Designing a nanobody against a Streptomyces HEPN domain protein

The target is a SAV-6107-like HEPN domain-containing protein from Streptomyces.

Target sequence: MRAEAPVHRWPDVGRMVDWRSADALVLTADSVLNRAVEAPPARELVEERSRRLRRGLGEWCEVFAGATHPGARALVRAGRRRVSRPEGGGGEENAWLVLRQVAALVRGFHDLAVRLRGHEGAESP

Starting nanobody, numbered sequentially along the chain: EVQLVESGGGLVQPGGSLRLSCAASGFTFSDSHMAWFRQAPGKEREGVSGIMILVGVTYYADSVKGRFTISSDNAKNTVYLQMNSLRPEDTAVYYCARGRSPGAVLLYPDDYDYWGKGTLVTVSS

Co-folded model of the target and the binder:
């Protein structure tokens, strides 16, 4: 119950998110982000994790598509750019960098959603 | 031994501009969430702007959107805040902060674990 800042629209994440799947996906994101940047995993693993994390990122962008908070809108814009990015060009180093960026966005949406879940039915910023 | 050192504060007339810098050391800059906060005398510290360095996602408090621009120079481990169209109500000590949680897009001070000493900005005729 807060005095009034601008009212922002948020998704009902307690209802909209499959939390078992979201929690599992963020563990994958963390495994990417915790790995040393200069030591990419094997190409097949990069490709497999990229496929899974991009699909999850797209789902997060849909969950937050109607949010009006500027931070949430920035995450959605950045996520949509990465979900729709053409394959090819840039080689293995670029694919590893892009995978790390996708993982960071998945973690970003997950952390935001966890915070909103904790504030369900009370107050939101 | 994390260090954040702000500079660029000063006295400026309404409508003027300033550029703040935050030189960072002691942590992996590329994986960080960096932000500017401000605190006027007698008021609560408030979020101004933030950046997720790895993905280049930027966000702003409503009160500064369109007037302030956050950016980074990753080679120099430095974050900037370009402040244009300054108003007397922008008068405050400005703090650079570092966090690891993407819930940080909400610009809550508790999401930031390291803070600079601040640089004073005074906007007065």
């Amino acid at each position: 119950m807060r005095a009034e800042a601008p009212v922002h629209r948020w998704p009902d994440v307690g209802r909209m998110v499959d939390w078992r799947s979201a929690d599992a996906l963020v563990l994958t994101a963390d495994s990417v982000l915790n790995r040393a940047v200069e030591a990419p995993p094997a190409r097949e693993l990069v490709e497999e994790r990229s496929r899974r994390l991009r699909r999850g990122l797209g789902e997060w962008c849909e969950v937050f598509a109607g949010a009006t908070h500027p931070g949430a809108r920035a995450l959605v814009r950045a996520g949509r750019r990465r979900v729709s990015r053409p394959e090819g060009g840039g080689g293995e180093e670029n694919a590893w960098l892009v995978l790390r960026q996708v993982a960071a966005l998945v973690r970003g949406f997950h952390d935001l959603a966890v915070r909103l879940r904790g504030h369900e039915g009370a107050e939101s910023p | 031994e994390v260090q954040l050192v702000e500079s660029g504060g000063g006295l400026v007339q309404p409508g003027g501009s300033l550029r703040l810098s935050c030189a960072a050391s002691g942590f992996t800059f590329s994986d960080s969430h960096m932000a500017w906060f401000r605190q006027a005398p007698g008021k609560e510290r408030e979020g101004v702007s933030g950046i997720m360095i790895l993905v280049g996602v930027t966000y702003y408090a409503d009160s500064v959107k369109g007037r302030f621009t956050i950016s980074s120079d990753n080679a120099k481990n430095t974050v900037y805040l370009q402040m244009n169209s300054l108003r007397p109500e922008d008068t405050a000590v400005y703090y650079c902060a570092r966090g690891r949680s993407p819930g940080a897009v909400l610009l809550y001070p508790d999401d930031y674990d390291y803070w600079g000493k601040g640089t004073l900005v005074t906007v007065s005729s």

Every structure and every verdict on binding here comes from computation, and none from measurement.

Problem. In the binder, Asp31 of CDR1 forms a salt bridge with the target's Arg100, while Gly103 of CDR3 grazes the target's Asp111. Is a candidate with Asp31 to Trp and Gly103 to Asp a predicted improvement over the starting design?

Solution. No, it is a large predicted step backward. Trp31 rests against the target's Leu33 and Asn34 but cannot keep the salt bridge. Asp103 meets the target's Leu112 and pairs with its Arg115, which loses contact with the binder's Tyr108. Either replacement could be responsible, and neither is kept.

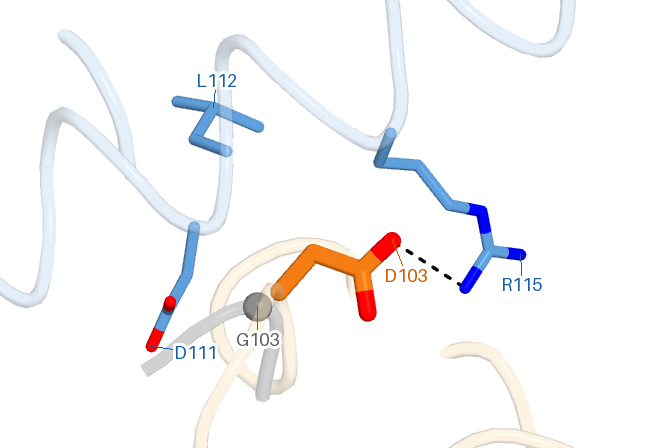
Gly103 to Asp, with the old residue in gray, the new one in orange and the target's Asp111, Leu112 and Arg115 in blue. These views use one predicted model apiece and draw its polar contacts as dashes; a bond that most other predictions lack is treated as absent in the text.

Problem. The binder's Ala104, in CDR3, has no lasting contact with the target. Ala104 to Thr: good idea or bad idea for binding?

Solution. Good idea, predicted affinity rises. Thr104 only brushes the target's Asp111, too little to explain the gain, though a branched side chain may help steady the loop. This becomes the best design so far.

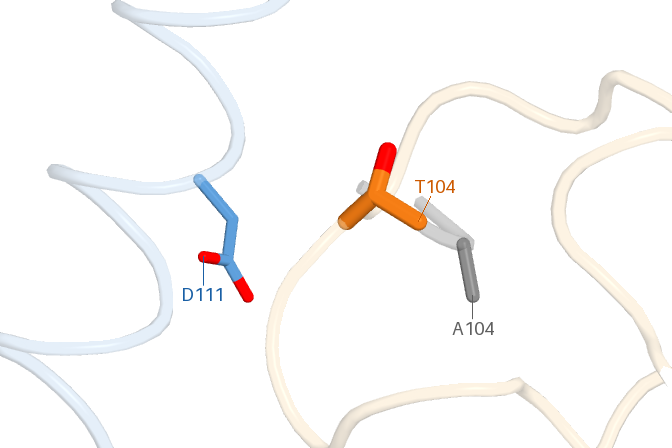
Ala104 to Thr, with the target's Asp111.

Problem. The binder's Val57, in CDR2, lies against the target's Ala74, and its Val105, in CDR3, against Gly71 and Leu75 of the same helix. Would Val57 to Tyr with Val105 to His make the binder better?

Solution. Probably not; it looks far worse in the prediction. The nanobody adopts a different pose, with Tyr57 on the target's Met16, Val17 and Val63, and His105 without a steady partner. Two rings with polar groups may fit poorly where the valines met a nonpolar helix face. Both valines stay.

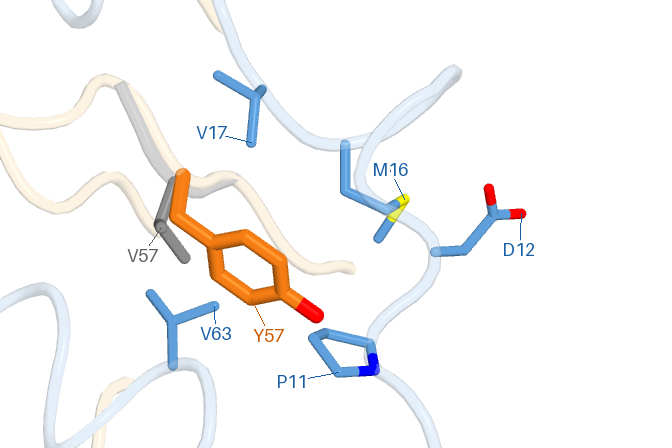
Val57 to Tyr, with the old binder laid onto the new pose and the target's Met16, Val17 and Val63 among the residues drawn.

Problem. The binder's Leu106, in CDR3, touches the target's Trp10, His69, Leu112, Arg115 and Pro125. Does Leu106 to Thr improve on the best design so far?

Solution. No, predicted binding is on par. The shorter Thr106 just skims the target's His69, Leu112 and Arg115. Meanwhile, the binder's Met52 gains the target's Ala104, and its Tyr59 gains Pro70, which may offset the loss. The replacement is not adopted here.

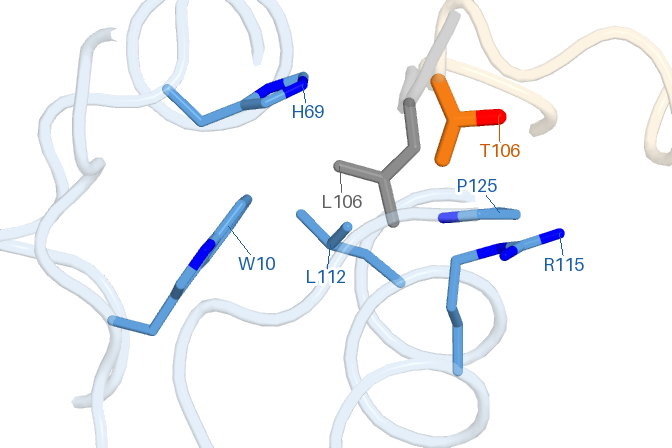
Leu106 to Thr, with the target's Trp10, His69, Leu112, Arg115 and Pro125.

Problem. The binder's Pro102, in CDR3, sits against the target's Arg107, and Leu106 has the partners just described. Pro102 to Arg together with Leu106 to Thr: good or bad for binding?

Solution. Good, computed affinity goes up. Arg102 lies along the target's Leu33 and hydrogen bonds to Asn34, while the backbone of the binder's Gly103 bonds to the target's Asp111. Thr106 again makes only light contact. Since it was neutral alone, the gain probably comes from arginine, whose long stem and polar tip suit this mixed surface. Both replacements are carried forward.

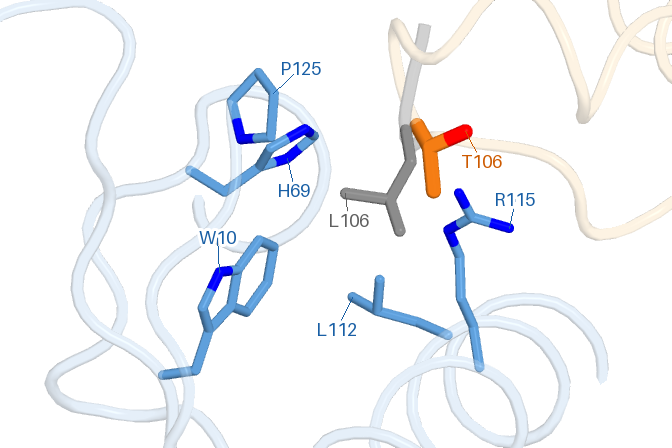
Leu106 to Thr in this candidate, with the target's Trp10, His69, Leu112, Arg115 and Pro125.

Problem. The binder's Ser32, in CDR1, has no regular partner, while Arg102 holds the target's Leu33 and Asn34. Would Ser32 to Ala with Arg102 to Pro help?

Solution. Probably not; modelled binding is weaker. Neither new residue engages the target, and the binder's Gly103 loses its backbone hydrogen bond. New contacts from the binder's Asp31 to the target's Arg100, and from its Leu54 to Gln101, evidently do not compensate. This supports the value of Arg102, although Ala32 may share the blame. Neither replacement is kept.

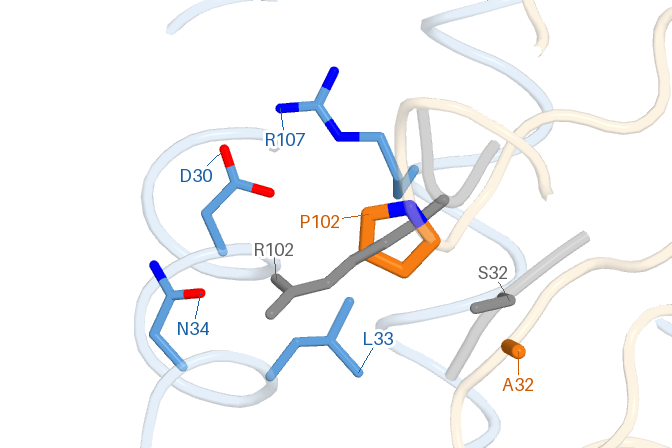
Arg102 to Pro and Ser32 to Ala, with the target's Asp30, Leu33, Asn34 and Arg107.

Problem. Consider the binder's Arg102 again, on the target's Leu33 and Asn34. Is Arg102 to Asp an improvement over the best design so far?

Solution. No, it is a major predicted setback. The candidate has no reliable pose, so its contacts cannot be read. Aspartate plausibly lacks the reach and brings a negative charge near the target's Asp30. Arginine stays.

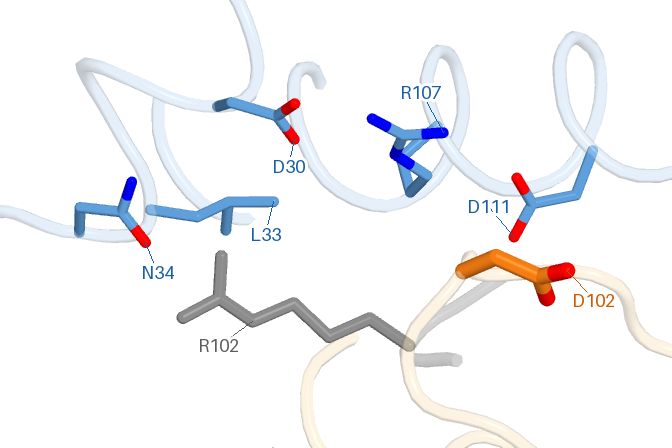
Arg102 to Asp, laid onto the earlier design's pose, with the target's Asp30, Leu33, Asn34, Arg107 and Asp111.

Problem. The binder's Val55, in CDR2, nestles against the target's Gln101 and Leu105. Is Val55 to Gln a good idea or a bad one?

Solution. A bad one; predicted binding drops sharply. Gln55 gives up both partners and touches the target's Ala104 instead. The site seems to prefer a compact, nonpolar side chain, so valine remains.

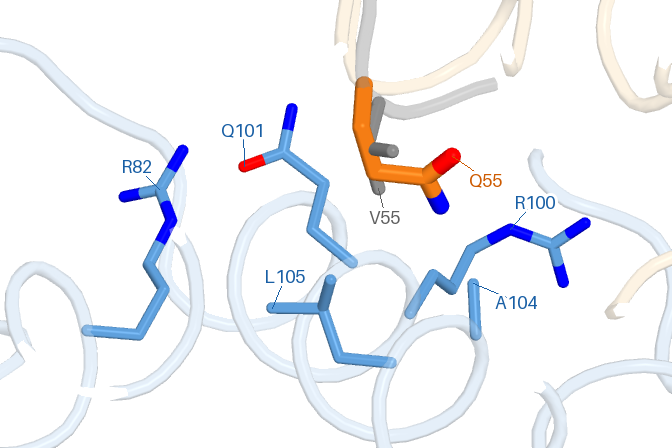
Val55 to Gln, with the target's Arg82, Arg100, Gln101, Ala104 and Leu105.

Problem. The binder's Leu54, in CDR2, leans on the target's Arg100. Its Tyr108, in CDR3, touches the target's Arg115 and Pro125 and hydrogen bonds to Ser124. Would Leu54 to His with Tyr108 to Phe make a better binder?

Solution. Probably not; the prediction is worse. His54 still meets the target's Arg100, and Phe108 keeps the same three neighbors, but without a hydroxyl it cannot make the hydrogen bond. That is a plausible cost, though histidine may contribute too. Both are set aside.

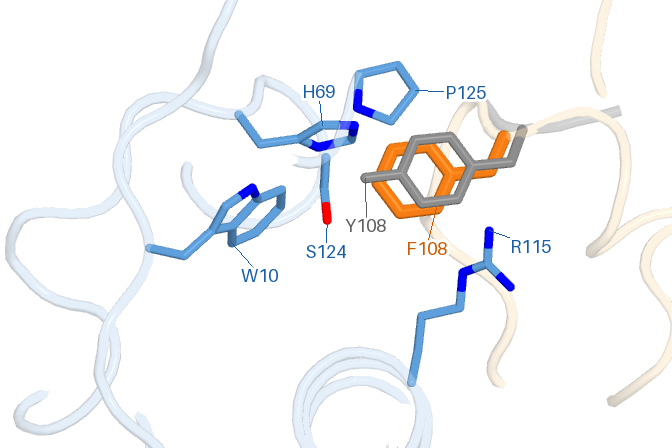
Tyr108 to Phe, with the target's Trp10, His69, Arg115, Ser124 and Pro125.

Problem. The binder's Leu54 still rests on the target's Arg100. Does Leu54 to Met improve on the best design so far?

Solution. No, the two are predicted to bind about equally. Met54 spreads across the target's Leu33, Arg100 and Gln101, while the binder's Tyr108 leaves Pro125. One flexible nonpolar side chain can apparently stand in for another here. Leucine is retained.

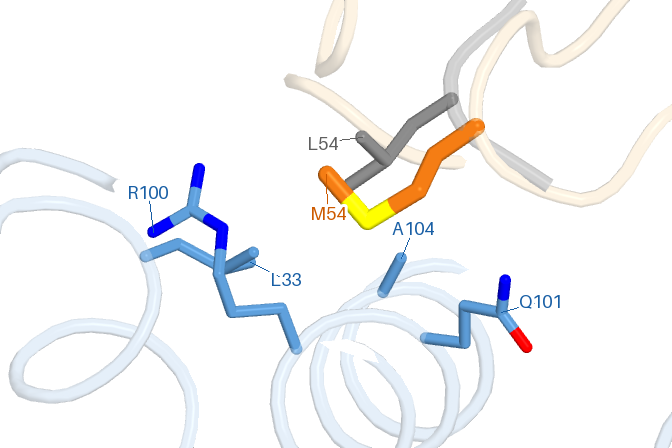
Leu54 to Met, with the target's Leu33, Arg100, Gln101 and Ala104.

Problem. In the binder's CDR2, Val55 contacts the target's Gln101 and Leu105, and Tyr59 covers its Pro70 and Gly71. Val55 to Tyr plus Tyr59 to Phe: good idea or bad?

Solution. Bad idea; expected affinity falls a long way. The pose shifts, putting Tyr55 on the target's Leu33, Arg100 and Ala104, with a backbone bond to Gln101, and Phe59 on its Ala74, Leu75, Ala78 and Leu105. The binder's Arg102 loses the target's Leu33. The bulk at position 55 may force this move, but the pair does not separate the causes. Neither goes forward.

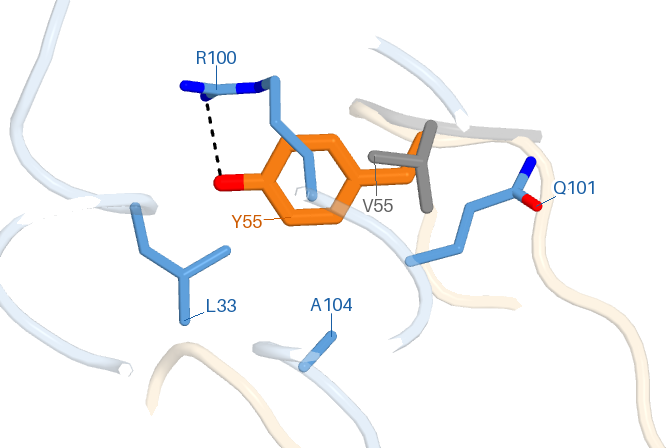
Val55 to Tyr, with the old binder laid onto the new pose and the target's Leu33, Arg100, Gln101 and Ala104.

Problem. In the binder's CDR3, Val105 touches the target's Gly71, Leu75 and Leu112, while Asp110 has no stable contact. Would Val105 to Met with Asp110 to Glu make the binder better?

Solution. Probably, yes; modelled binding strengthens. Met105 keeps the target's Gly71 and Leu75, and Glu110, one carbon longer than aspartate, reaches a salt bridge with its Arg115. The binder's Arg102 also pairs with the target's Asp30, and the backbone of its Leu107 bonds to His69. The new charge pairs may explain the gain, but neither replacement can be credited alone. Both join the best design so far.

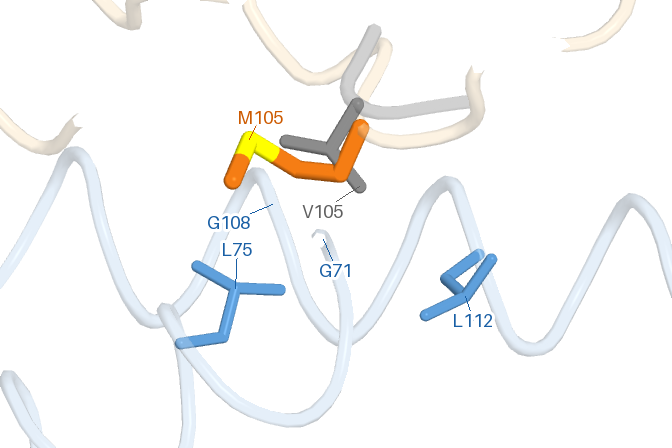
Val105 to Met, with the target's Gly71, Leu75, Gly108 and Leu112.

Problem. In this updated binder, Val55 still sits on the target's Gln101 and Leu105. Is Val55 to Tyr, by itself, an improvement?

Solution. No, it is a predicted step backward. Tyr55 keeps only the target's Gln101, which the binder's neighboring Leu54 now loses. Like glutamine, tyrosine gives up the target's Leu105, again suggesting that a small nonpolar residue fits best. Valine stays.

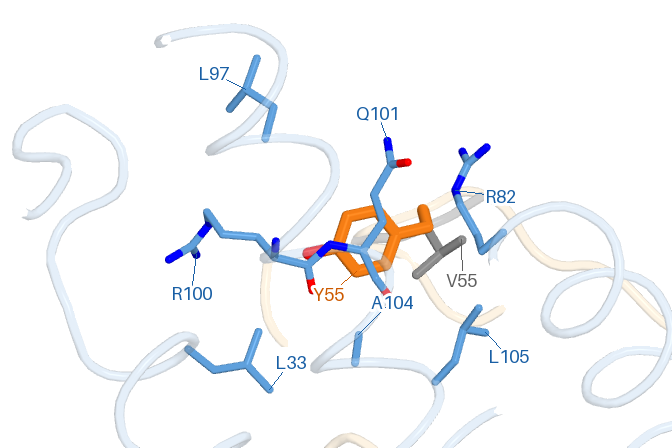
Val55 to Tyr, with target residues including Arg100, Gln101, Ala104 and Leu105.

Problem. The binder's Tyr59 now spans the target's Pro70, Gly71 and Ala74. Its Tyr108 touches the target's His8, Trp10, His69, Arg115 and Pro125, hydrogen bonding to His8. Tyr59 to Phe with Tyr108 to Phe: good or bad for binding?

Solution. Bad; computed binding drops. Phe59 loses the target's Ala74, and Phe108 retains only its Arg115 and Pro125. The salt bridge from the binder's Arg102 to the target's Asp30 also disappears. Both candidates carrying Phe108 lose a hydrogen bond and fare worse, which hints that the hydroxyl matters, though neither tests it alone. The tyrosines remain.

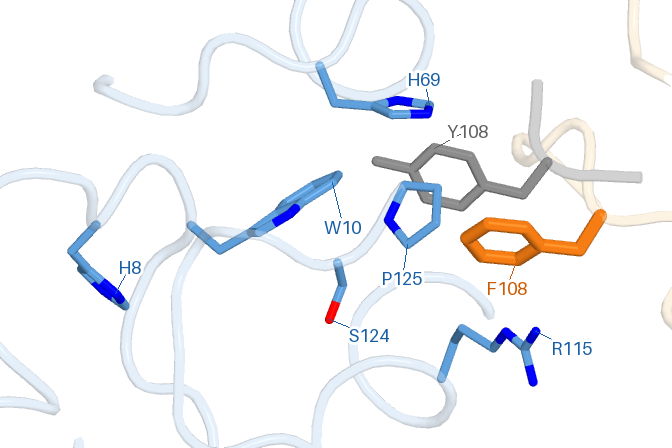
Tyr108 to Phe, with the target's His8, Trp10, His69, Arg115, Ser124 and Pro125.

Problem. The binder's Leu54 lies on the target's Arg100 and Gln101, while its Leu107, in CDR3, touches the target's His69 and bonds to it through the backbone. Would Leu54 to Arg with Leu107 to Ile give a better binder?

Solution. Probably not; the predicted binding is much weaker. Ile107 preserves both interactions and adds the target's His8. Arg54 moves onto the target's Leu33 and brings a positive charge close to Arg100, while the binder's Val55 loses the target's Leu105. Repulsion is the likeliest cause, although isoleucine is not cleared. Both are dropped.

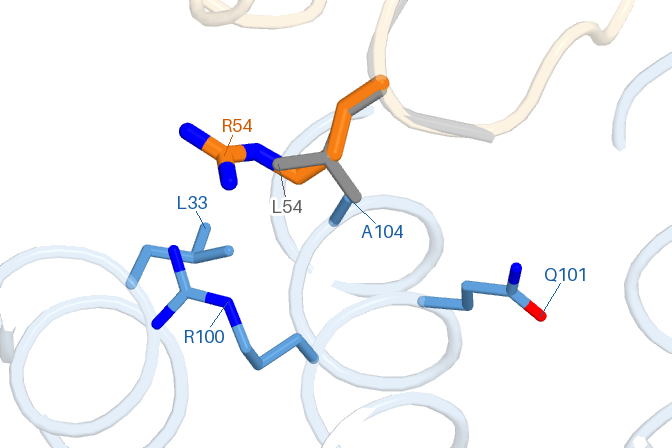
Leu54 to Arg, with the target's Leu33, Arg100, Gln101 and Ala104.

The best design overall carries Pro102 to Arg, Ala104 to Thr, Val105 to Met, Leu106 to Thr and Asp110 to Glu, all in CDR3. It is predicted to bind far better than the start, with a confidently modelled interface.

Final sequence: EVQLVESGGGLVQPGGSLRLSCAASGFTFSDSHMAWFRQAPGKEREGVSGIMILVGVTYYADSVKGRFTISSDNAKNTVYLQMNSLRPEDTAVYYCARGRSRGTMTLYPEDYDYWGKGTLVTVSS

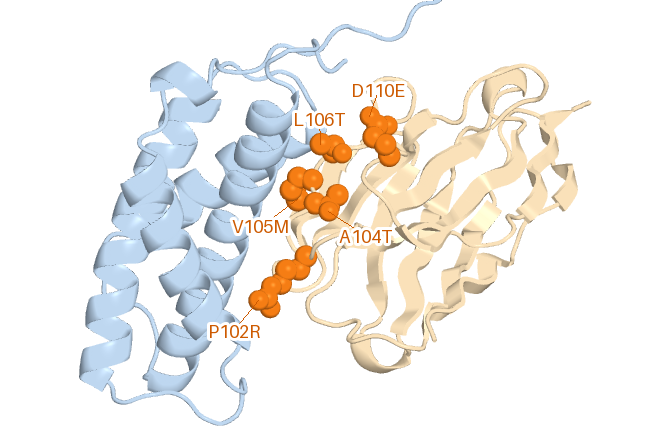
The whole final complex, with the target in pale blue, the binder in pale orange and the side chains that differ from the start as orange spheres.

What does this target want from a binder? In CDR2, the predictions favor nonpolar packing against its helices: leucine or methionine at 54 on the target's Arg100 and Gln101, compact valine at 55 on its Gln101 and Leu105, and Val57 and Tyr59 along its Pro70, Gly71 and Ala74.

In CDR3, they favor arginine at 102 for the target's Asp30, Leu33 and Asn34, a nonpolar residue at 105 for its Gly71 and Leu75, and tyrosine at 108 beside its His8 and Trp10. The binder's Glu110 and Asp111 supply negative charge for the target's Arg115, while its Ser101 and the backbone of Gly103 hydrogen bond to the target's Asp111. Threonine is preferred to alanine at 104 and tolerated at 106.

The predictions argue against aspartate at binder position 102 and glutamine or tyrosine at 55. Less certainly, since these come from paired replacements, they discourage positive charge at 54, rings in place of the residues at 57 and 105, and removing the hydroxyl at 108.